Student: The target is a SnoaL-like domain protein from an unclassified Streptomyces. Its site combines a sheet, a helix rich in aromatic and basic residues, and nearby loops.

Target sequence: MYLAYAYLNATEYDAFGSLLDEDVSVHLPGEESVRGKDSVMWLEFSRDLVYSLESVWTTPGGVFVTGVVHPRTDSAGAVGFVDILTFSPCGLLLTRKRFHAEPPGVNHPLTVGESSGFQQKFRTRVGQLFRRWTPC

Starting minibinder: HAYVEARQRIFARMLRVLARAFPAVDRNPSLESELDRLLDRFFNVYDEGFDNPSVSKLREANRLLDRVERII

Modelled complex:
Amino acid sequence: MYLAYAYLNATEYDAFGSLLDEDVSVHLPGEESVRGKDSVMWLEFSRDLVYSLESVWTTPGGVFVTGVVHPRTDSAGAVGFVDILTFSPCGLLLTRKRFHAEPPGVNHPLTVGESSGFQQKFRTRVGQLFRRWTPC
Amino acid sequence: HAYVEARQRIFARMLRVLARAFPAVDRNPSLESELDRLLDRFFNVYDEGFDNPSVSKLREANRLLDRVERII
């Protein structure tokens, strides 16, 4: 999953597109979903965003990514984000729902996870809640 | 519909709060007991909102996350 964001940071949009299911959909806050691989690639090209990842969580039902994002030409416009990602059976990105911090979040160091009992307990509880997640 | 949106926003917020809380406990293990208590309550309150939709429970869930952020 780091790969998708690494490709976007590097402006490797063809490589990014190789990770997308043909029926991919992206839901941005306050906007209607963008559907289809070509439309999603065009969206990312036109937005030209740079990502600083805070955490990446893998569960059987999907992947959660948190961090900070800003336009490439405007690092002062940084905001916190959360992406909730689901995948096709082939492992290609199928859905991506984006949330933003309100107000703009403070940058946090990338969490390099070694797993404690405290951390494992609450990662498990997150996964249990996500099984009850209702797609819109 | 609006309830589901609000619930999902709190889920996303919780993920960011945990991303900060986990390193905070690693740096200062004395925080673990209080954070464990607050987060247990957050997850119980949040989970109840699936079966019994309640705006007041969403507000409580947010307040619990506020308390966690004040500690970390």

How do they meet?

Tutor: Binder helix 1 lies mainly against the sheet, while helix 2 follows the target's helix. Every structure and binding effect here is a computed prediction, not a measurement.

Student: With the starting design as the parent sequence, what does Arg7Lys do?

Tutor: It scores far below the parent. In helix 1, Arg7 only grazes target Thr134, whereas lysine rests against Trp133. Binder Val4, Tyr46 and Phe50 also engage that tryptophan, but Gln8 loses its hydrogen bond to target Lys97 and Arg9 leaves target Phe99. Charge is conserved, so this rearrangement may be the cost.

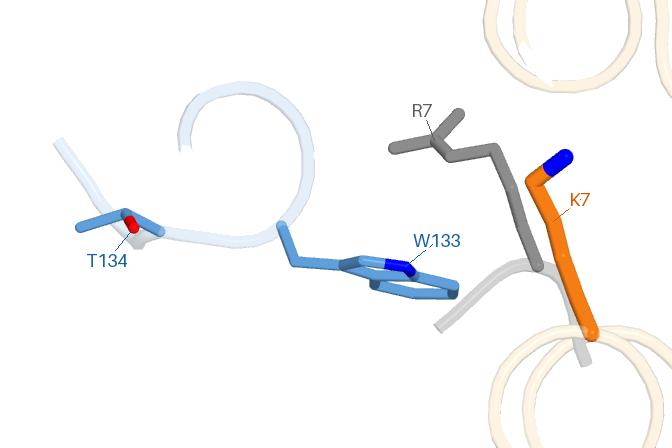
Arg7Lys beside target Trp133 and Thr134, with the old side chain gray, the new one orange and target residues blue. In every panel, a dashed line is a polar contact in that particular model; a bond that most other predictions lack is treated as absent in the text.

Student: And Ala19Arg?

Tutor: Predicted affinity is much lower. This helix 1 alanine touches target Glu54. Arginine might seem a natural partner, but the variant has no reliable placement, perhaps for lack of room.

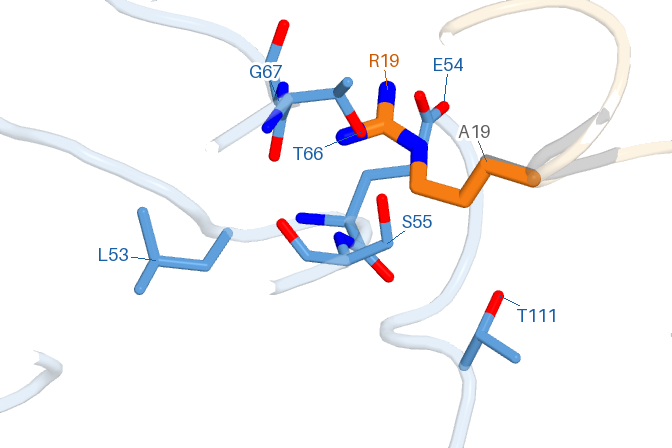
Ala19Arg overlaid on the parent's pose, near target Glu54, Ser55 and Thr66.

Student: What about Arg9Leu/Asp40Glu?

Tutor: It scores about level with the parent. Leucine touches target Phe99 as arginine does, and in helix 2, glutamate preserves the salt bridges to target Lys121 and Arg125. Neither mutation is kept.

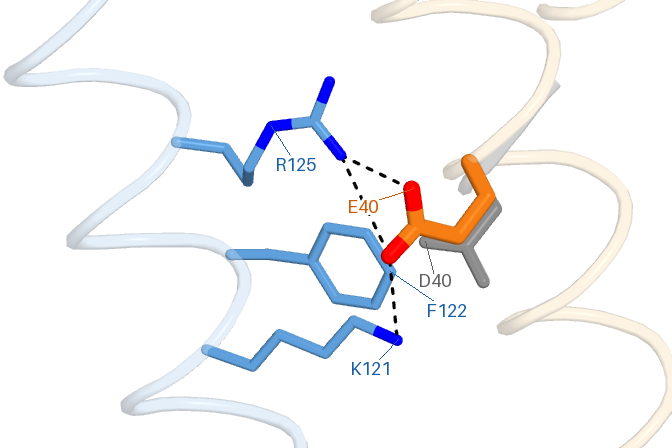
Asp40Glu with target Lys121, Phe122 and Arg125.

Student: How does Ala12Leu/Phe50Arg fare?

Tutor: It is a far poorer predicted binder. Leu12 adds target Phe64 to alanine's contacts with Val82 and Phe99, but binder Gln8 and Arg9 lose their hold on the sheet. Arg50, replacing a ring against target Arg132, hydrogen-bonds to that residue's backbone while bringing like charges together. Crowding, repulsion or both could be responsible.

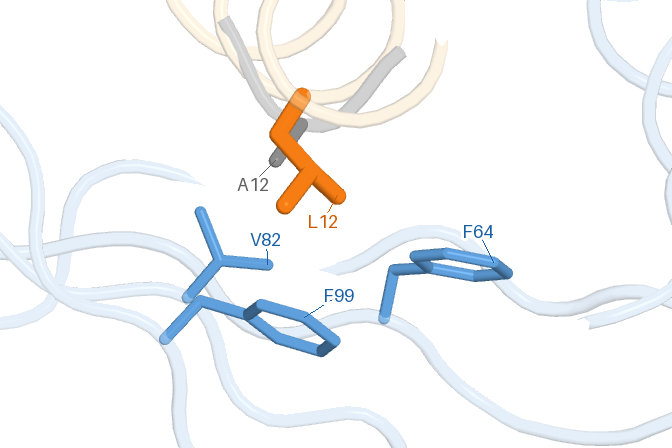
Ala12Leu with target Phe64, Val82 and Phe99.

Student: What happens with Asp36Val/Phe43Gln in helix 2?

Tutor: The pair scores far below the parent, with no dependable pose. Valine cannot reproduce Asp36's salt bridge to target Lys121, and polar glutamine seems ill suited to Phe43's place against target Phe122, Val126 and Leu129. This step cannot separate their effects.

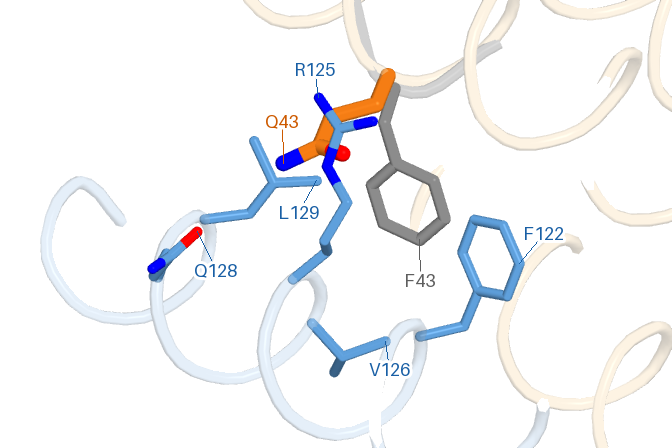
Phe43Gln overlaid on the parent's pose, near target Phe122, Val126 and Leu129.

Student: And Arg16Ile/Asp47Ala?

Tutor: Predicted affinity is higher, and this becomes the parent sequence. Ile16 retains contact with target Thr66 and Val82 and adds Ala101, surroundings that plausibly suit a branched hydrophobe. Binder Arg20 takes over Arg16's salt bridge to target Glu54. In helix 2, Ala47 gives up a salt bridge to target Arg132 and hardly reaches the surface. Neither mutation can be credited alone.

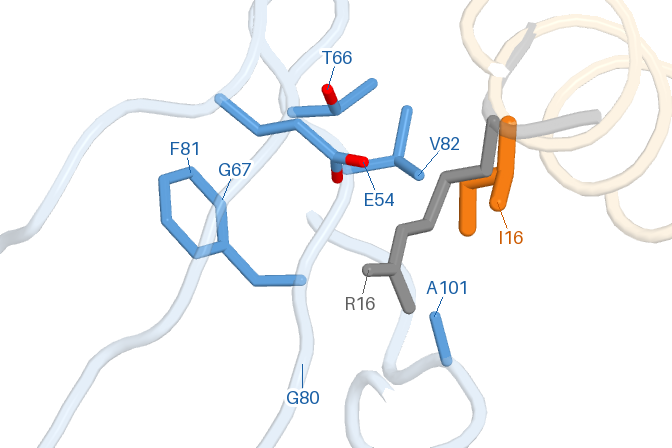
Arg16Ile with target Glu54, Thr66, Val82 and Ala101.

Student: What does Phe11Trp/Asp40Glu do from there?

Tutor: It scores below the new parent. Phe11 sits between the target's sheet and helix; tryptophan there gains target Val126 but loses Trp133, and binder Arg20 lets go of target Glu54. Glu40 keeps its salt bridges, so the larger ring is the likelier cause, though it is not isolated.

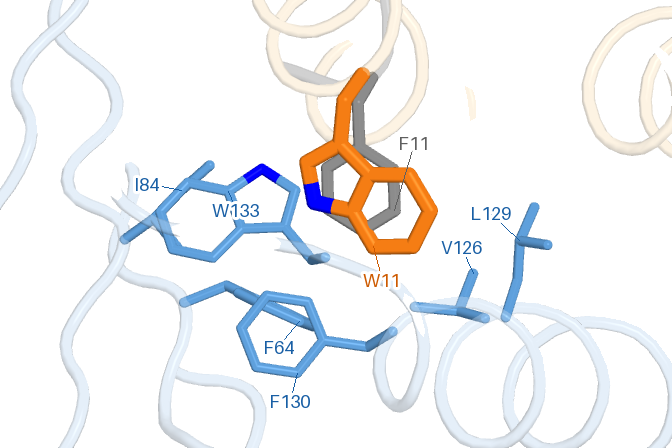
Phe11Trp among target Phe64, Ile84, Val126 and Trp133.

Student: How about Leu15Ser?

Tutor: Predicted affinity is essentially unchanged, and leucine stays. Serine in this helix 1 position loses target Ile84 but still touches Trp57 and Phe64. A new hydrogen bond from its backbone to Trp57 may offset the reduced packing.

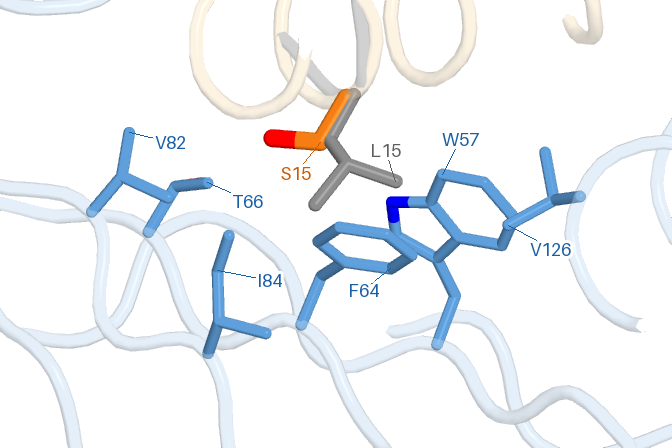
Leu15Ser with target Trp57, Phe64 and Ile84.

Student: And Phe50Trp?

Tutor: This is a better predicted binder and is carried forward as the parent sequence. Phenylalanine in this helix 2 position contacts only target Arg132, while tryptophan also reaches Leu129. The broader ring probably covers more nonpolar surface while staying against the arginine.

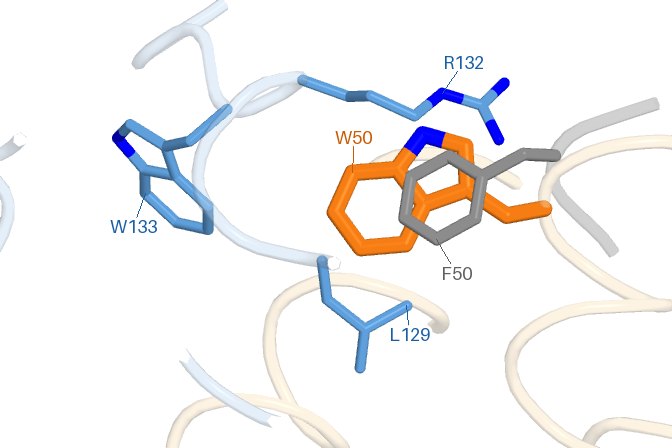
Phe50Trp with target Leu129, Arg132 and Trp133.

Student: What comes of Gln8Ala?

Tutor: Lower predicted affinity. Alanine still touches target Phe99 and Trp133, but loses glutamine's hydrogen bonds to Lys97 and the Thr134 backbone. Binder Glu5 pairs with Lys97 instead, apparently without making up the loss, and binder Phe11 and Trp50 slip off target Leu129.

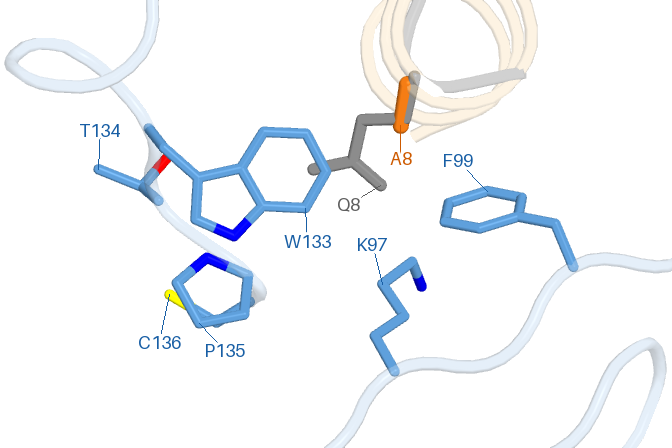
Gln8Ala with target Lys97, Phe99, Trp133 and Thr134.

Student: What about Arg20Ile?

Tutor: It scores far below the parent. From helix 1, Arg20 forms a salt bridge with target Glu54, hydrogen-bonds to the Pro103 backbone and leans on Pro104. Isoleucine makes no lasting contact, and neighboring Ile16 loses some packing. Reach and charge both seem useful here.

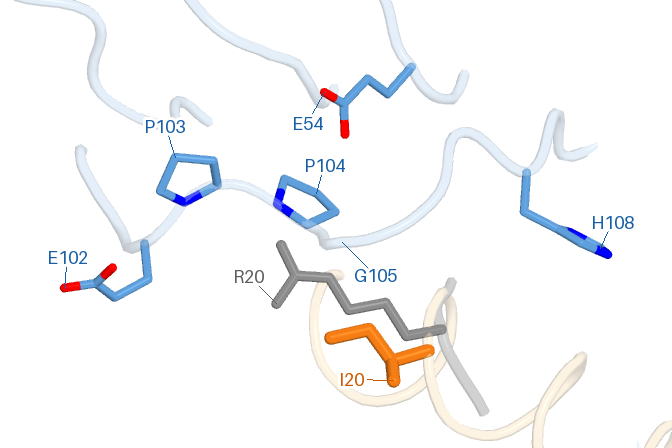
Arg20Ile with target Glu54, Pro103 and Pro104.

Student: How does Gln8Glu compare with the parent?

Tutor: It is a poorer predicted binder. Glutamate turns the hydrogen bond with target Lys97 into a salt bridge but loses the bond to the Thr134 backbone. Alanine loses that too, suggesting that glutamine's ability to donate a hydrogen bond matters.

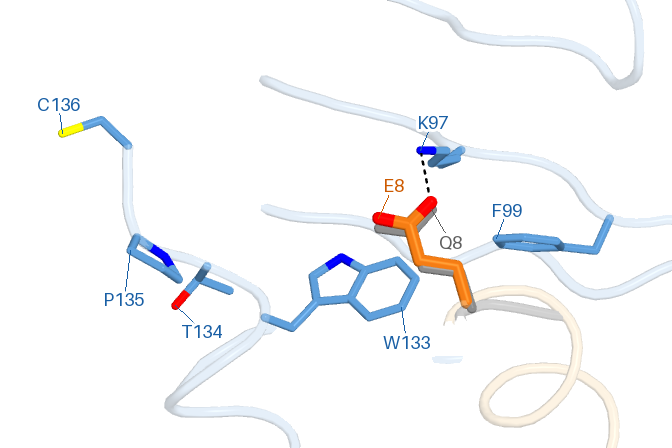
Gln8Glu with target Lys97, Trp133 and Thr134.

Student: And Gln8Ala/Asp36Glu?

Tutor: Predicted affinity is far lower. Gln8's hydrogen bonds disappear again, while Glu36 keeps aspartate's contacts with target Phe118, Lys121 and Phe122. The drop exceeds that of Gln8Ala alone, hinting at a cost of the longer acid that its contacts do not explain.

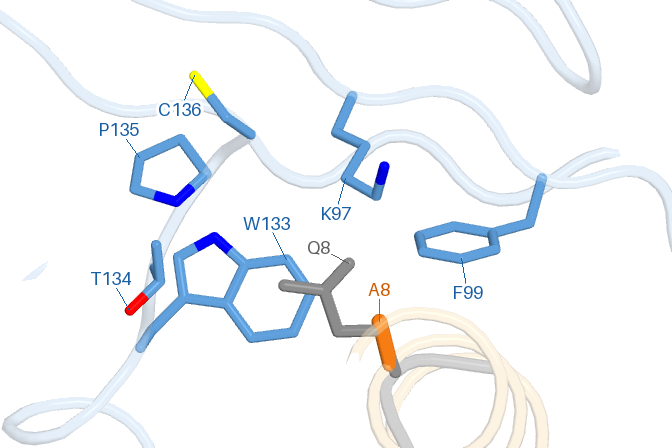
Gln8Ala near target Lys97, Phe99 and Thr134.

Student: What does Leu39Arg/Asp51Ser do?

Tutor: It scores far below the parent, and its placement is uncertain. In helix 2, Leu39 lies against target Phe118 and Phe122, and Asp51 pairs with target Arg132. Burying a charge, removing a salt bridge or both may account for it.

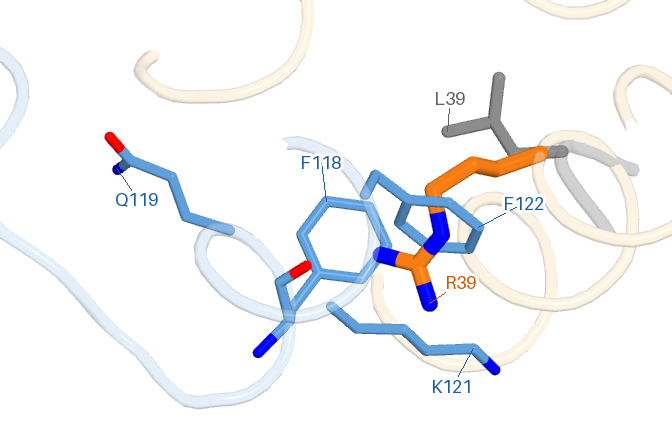
Leu39Arg overlaid on the parent's pose, near target Phe118, Lys121 and Phe122.

Student: How about Gln8Ala/Asp40Glu?

Tutor: This is a much poorer predicted binder. Alanine again forfeits glutamine's hydrogen bonds, and binder Ile16 and Trp50 lose some packing. Glu40 retains its salt bridges, so it is unclear why the pair fares worse than Gln8Ala alone.

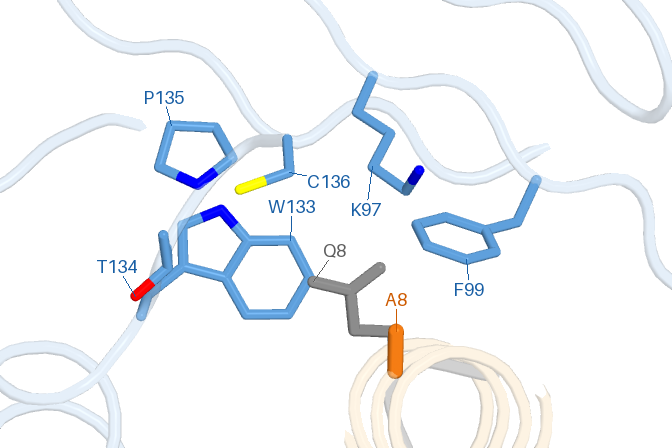
Gln8Ala beside target Lys97, Trp133 and Thr134.

Student: And Ala12Tyr?

Tutor: Predicted affinity is much lower, and no trustworthy pose emerges. Alanine fits against target Val82 and Phe99, where a large ring probably lacks space. That agrees with the earlier step containing Ala12Leu.

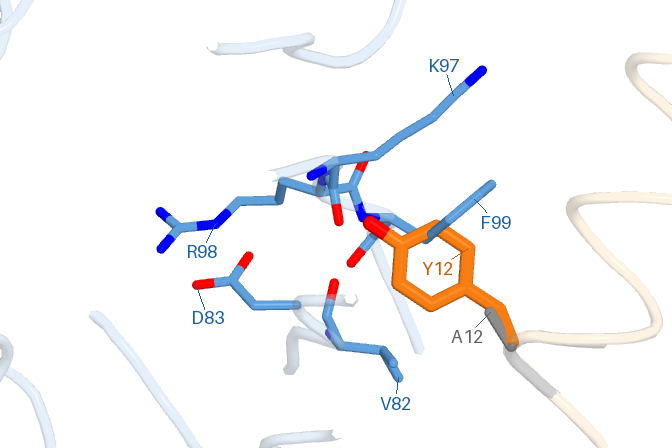
Ala12Tyr overlaid on the parent's pose, near target Val82 and Phe99.

Student: What does Asp40Glu do by itself?

Tutor: It scores about the same as the parent, so aspartate stays. Either acid bridges to target Lys121 and Arg125 and touches Phe122, suggesting some tolerance for length here.

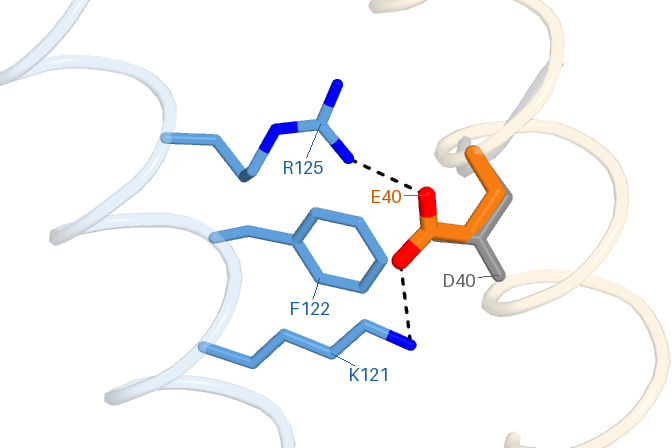
Asp40Glu beside target Lys121, Phe122 and Arg125.

Student: And Ile16Arg/Asp36Glu?

Tutor: The pair scores far below the parent. Arg16 keeps isoleucine's packing and adds a salt bridge to target Glu54 and a hydrogen bond to the Glu102 backbone. Glu36 keeps its partners, although binder Asp40 leaves target Phe122. These contacts do not explain so large a drop, and either mutation could contribute.

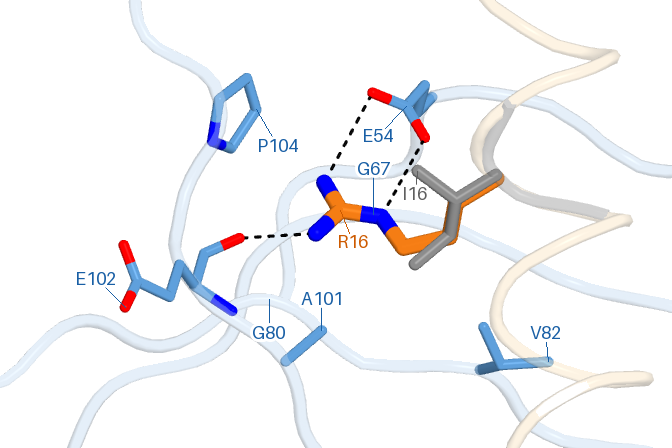
Ile16Arg with target Glu54, Val82, Ala101 and Glu102.

Student: Which design is best overall?

Tutor: The one carrying Arg16Ile/Asp47Ala/Phe50Trp. It is a far better predicted binder than the start, with a confidently modelled interface.

Its sequence is: HAYVEARQRIFARMLIVLARAFPAVDRNPSLESELDRLLDRFFNVYAEGWDNPSVSKLREANRLLDRVERII

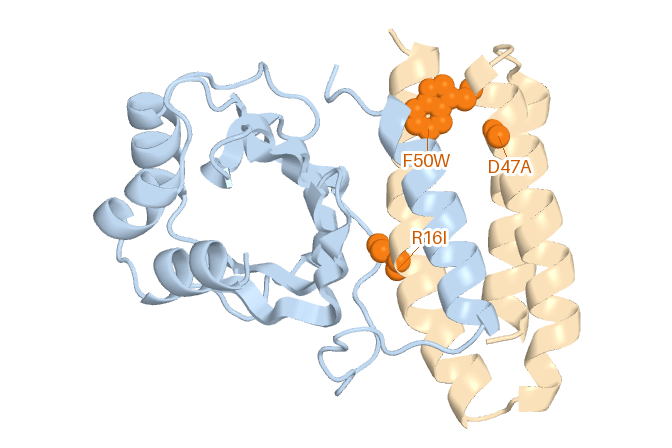
The whole final complex, with the target pale blue, the binder pale orange and side chains that differ from the start as orange spheres.

Student: So what does this target want from a binder?

Tutor: The predictions favor a hydrophobic core edged by well-placed polar groups. On binder helix 1, that means an amide at position 8 for target Lys97 and Thr134, phenylalanine at 11 between sheet and helix, small residues at 12 and 19, and arginine at 20 for target Glu54. Isoleucine at 16 is favored, though only paired mutations support it, and position 15 tolerates serine.

Against the target's helix, the models place nonpolar binder Phe22, Leu39 and Phe43, and favor tryptophan at 50. Acids at binder positions 36, 40 and 51 meet target Lys121, Arg125 and Arg132, with aspartate the safer choice at 36.

The predictions argue against bulk at binder positions 12 and 19, lysine at 7, and removing the polar groups of Gln8 or Arg20. More tentatively, they disfavor tryptophan at 11 and polar or charged replacements at 39 and 43.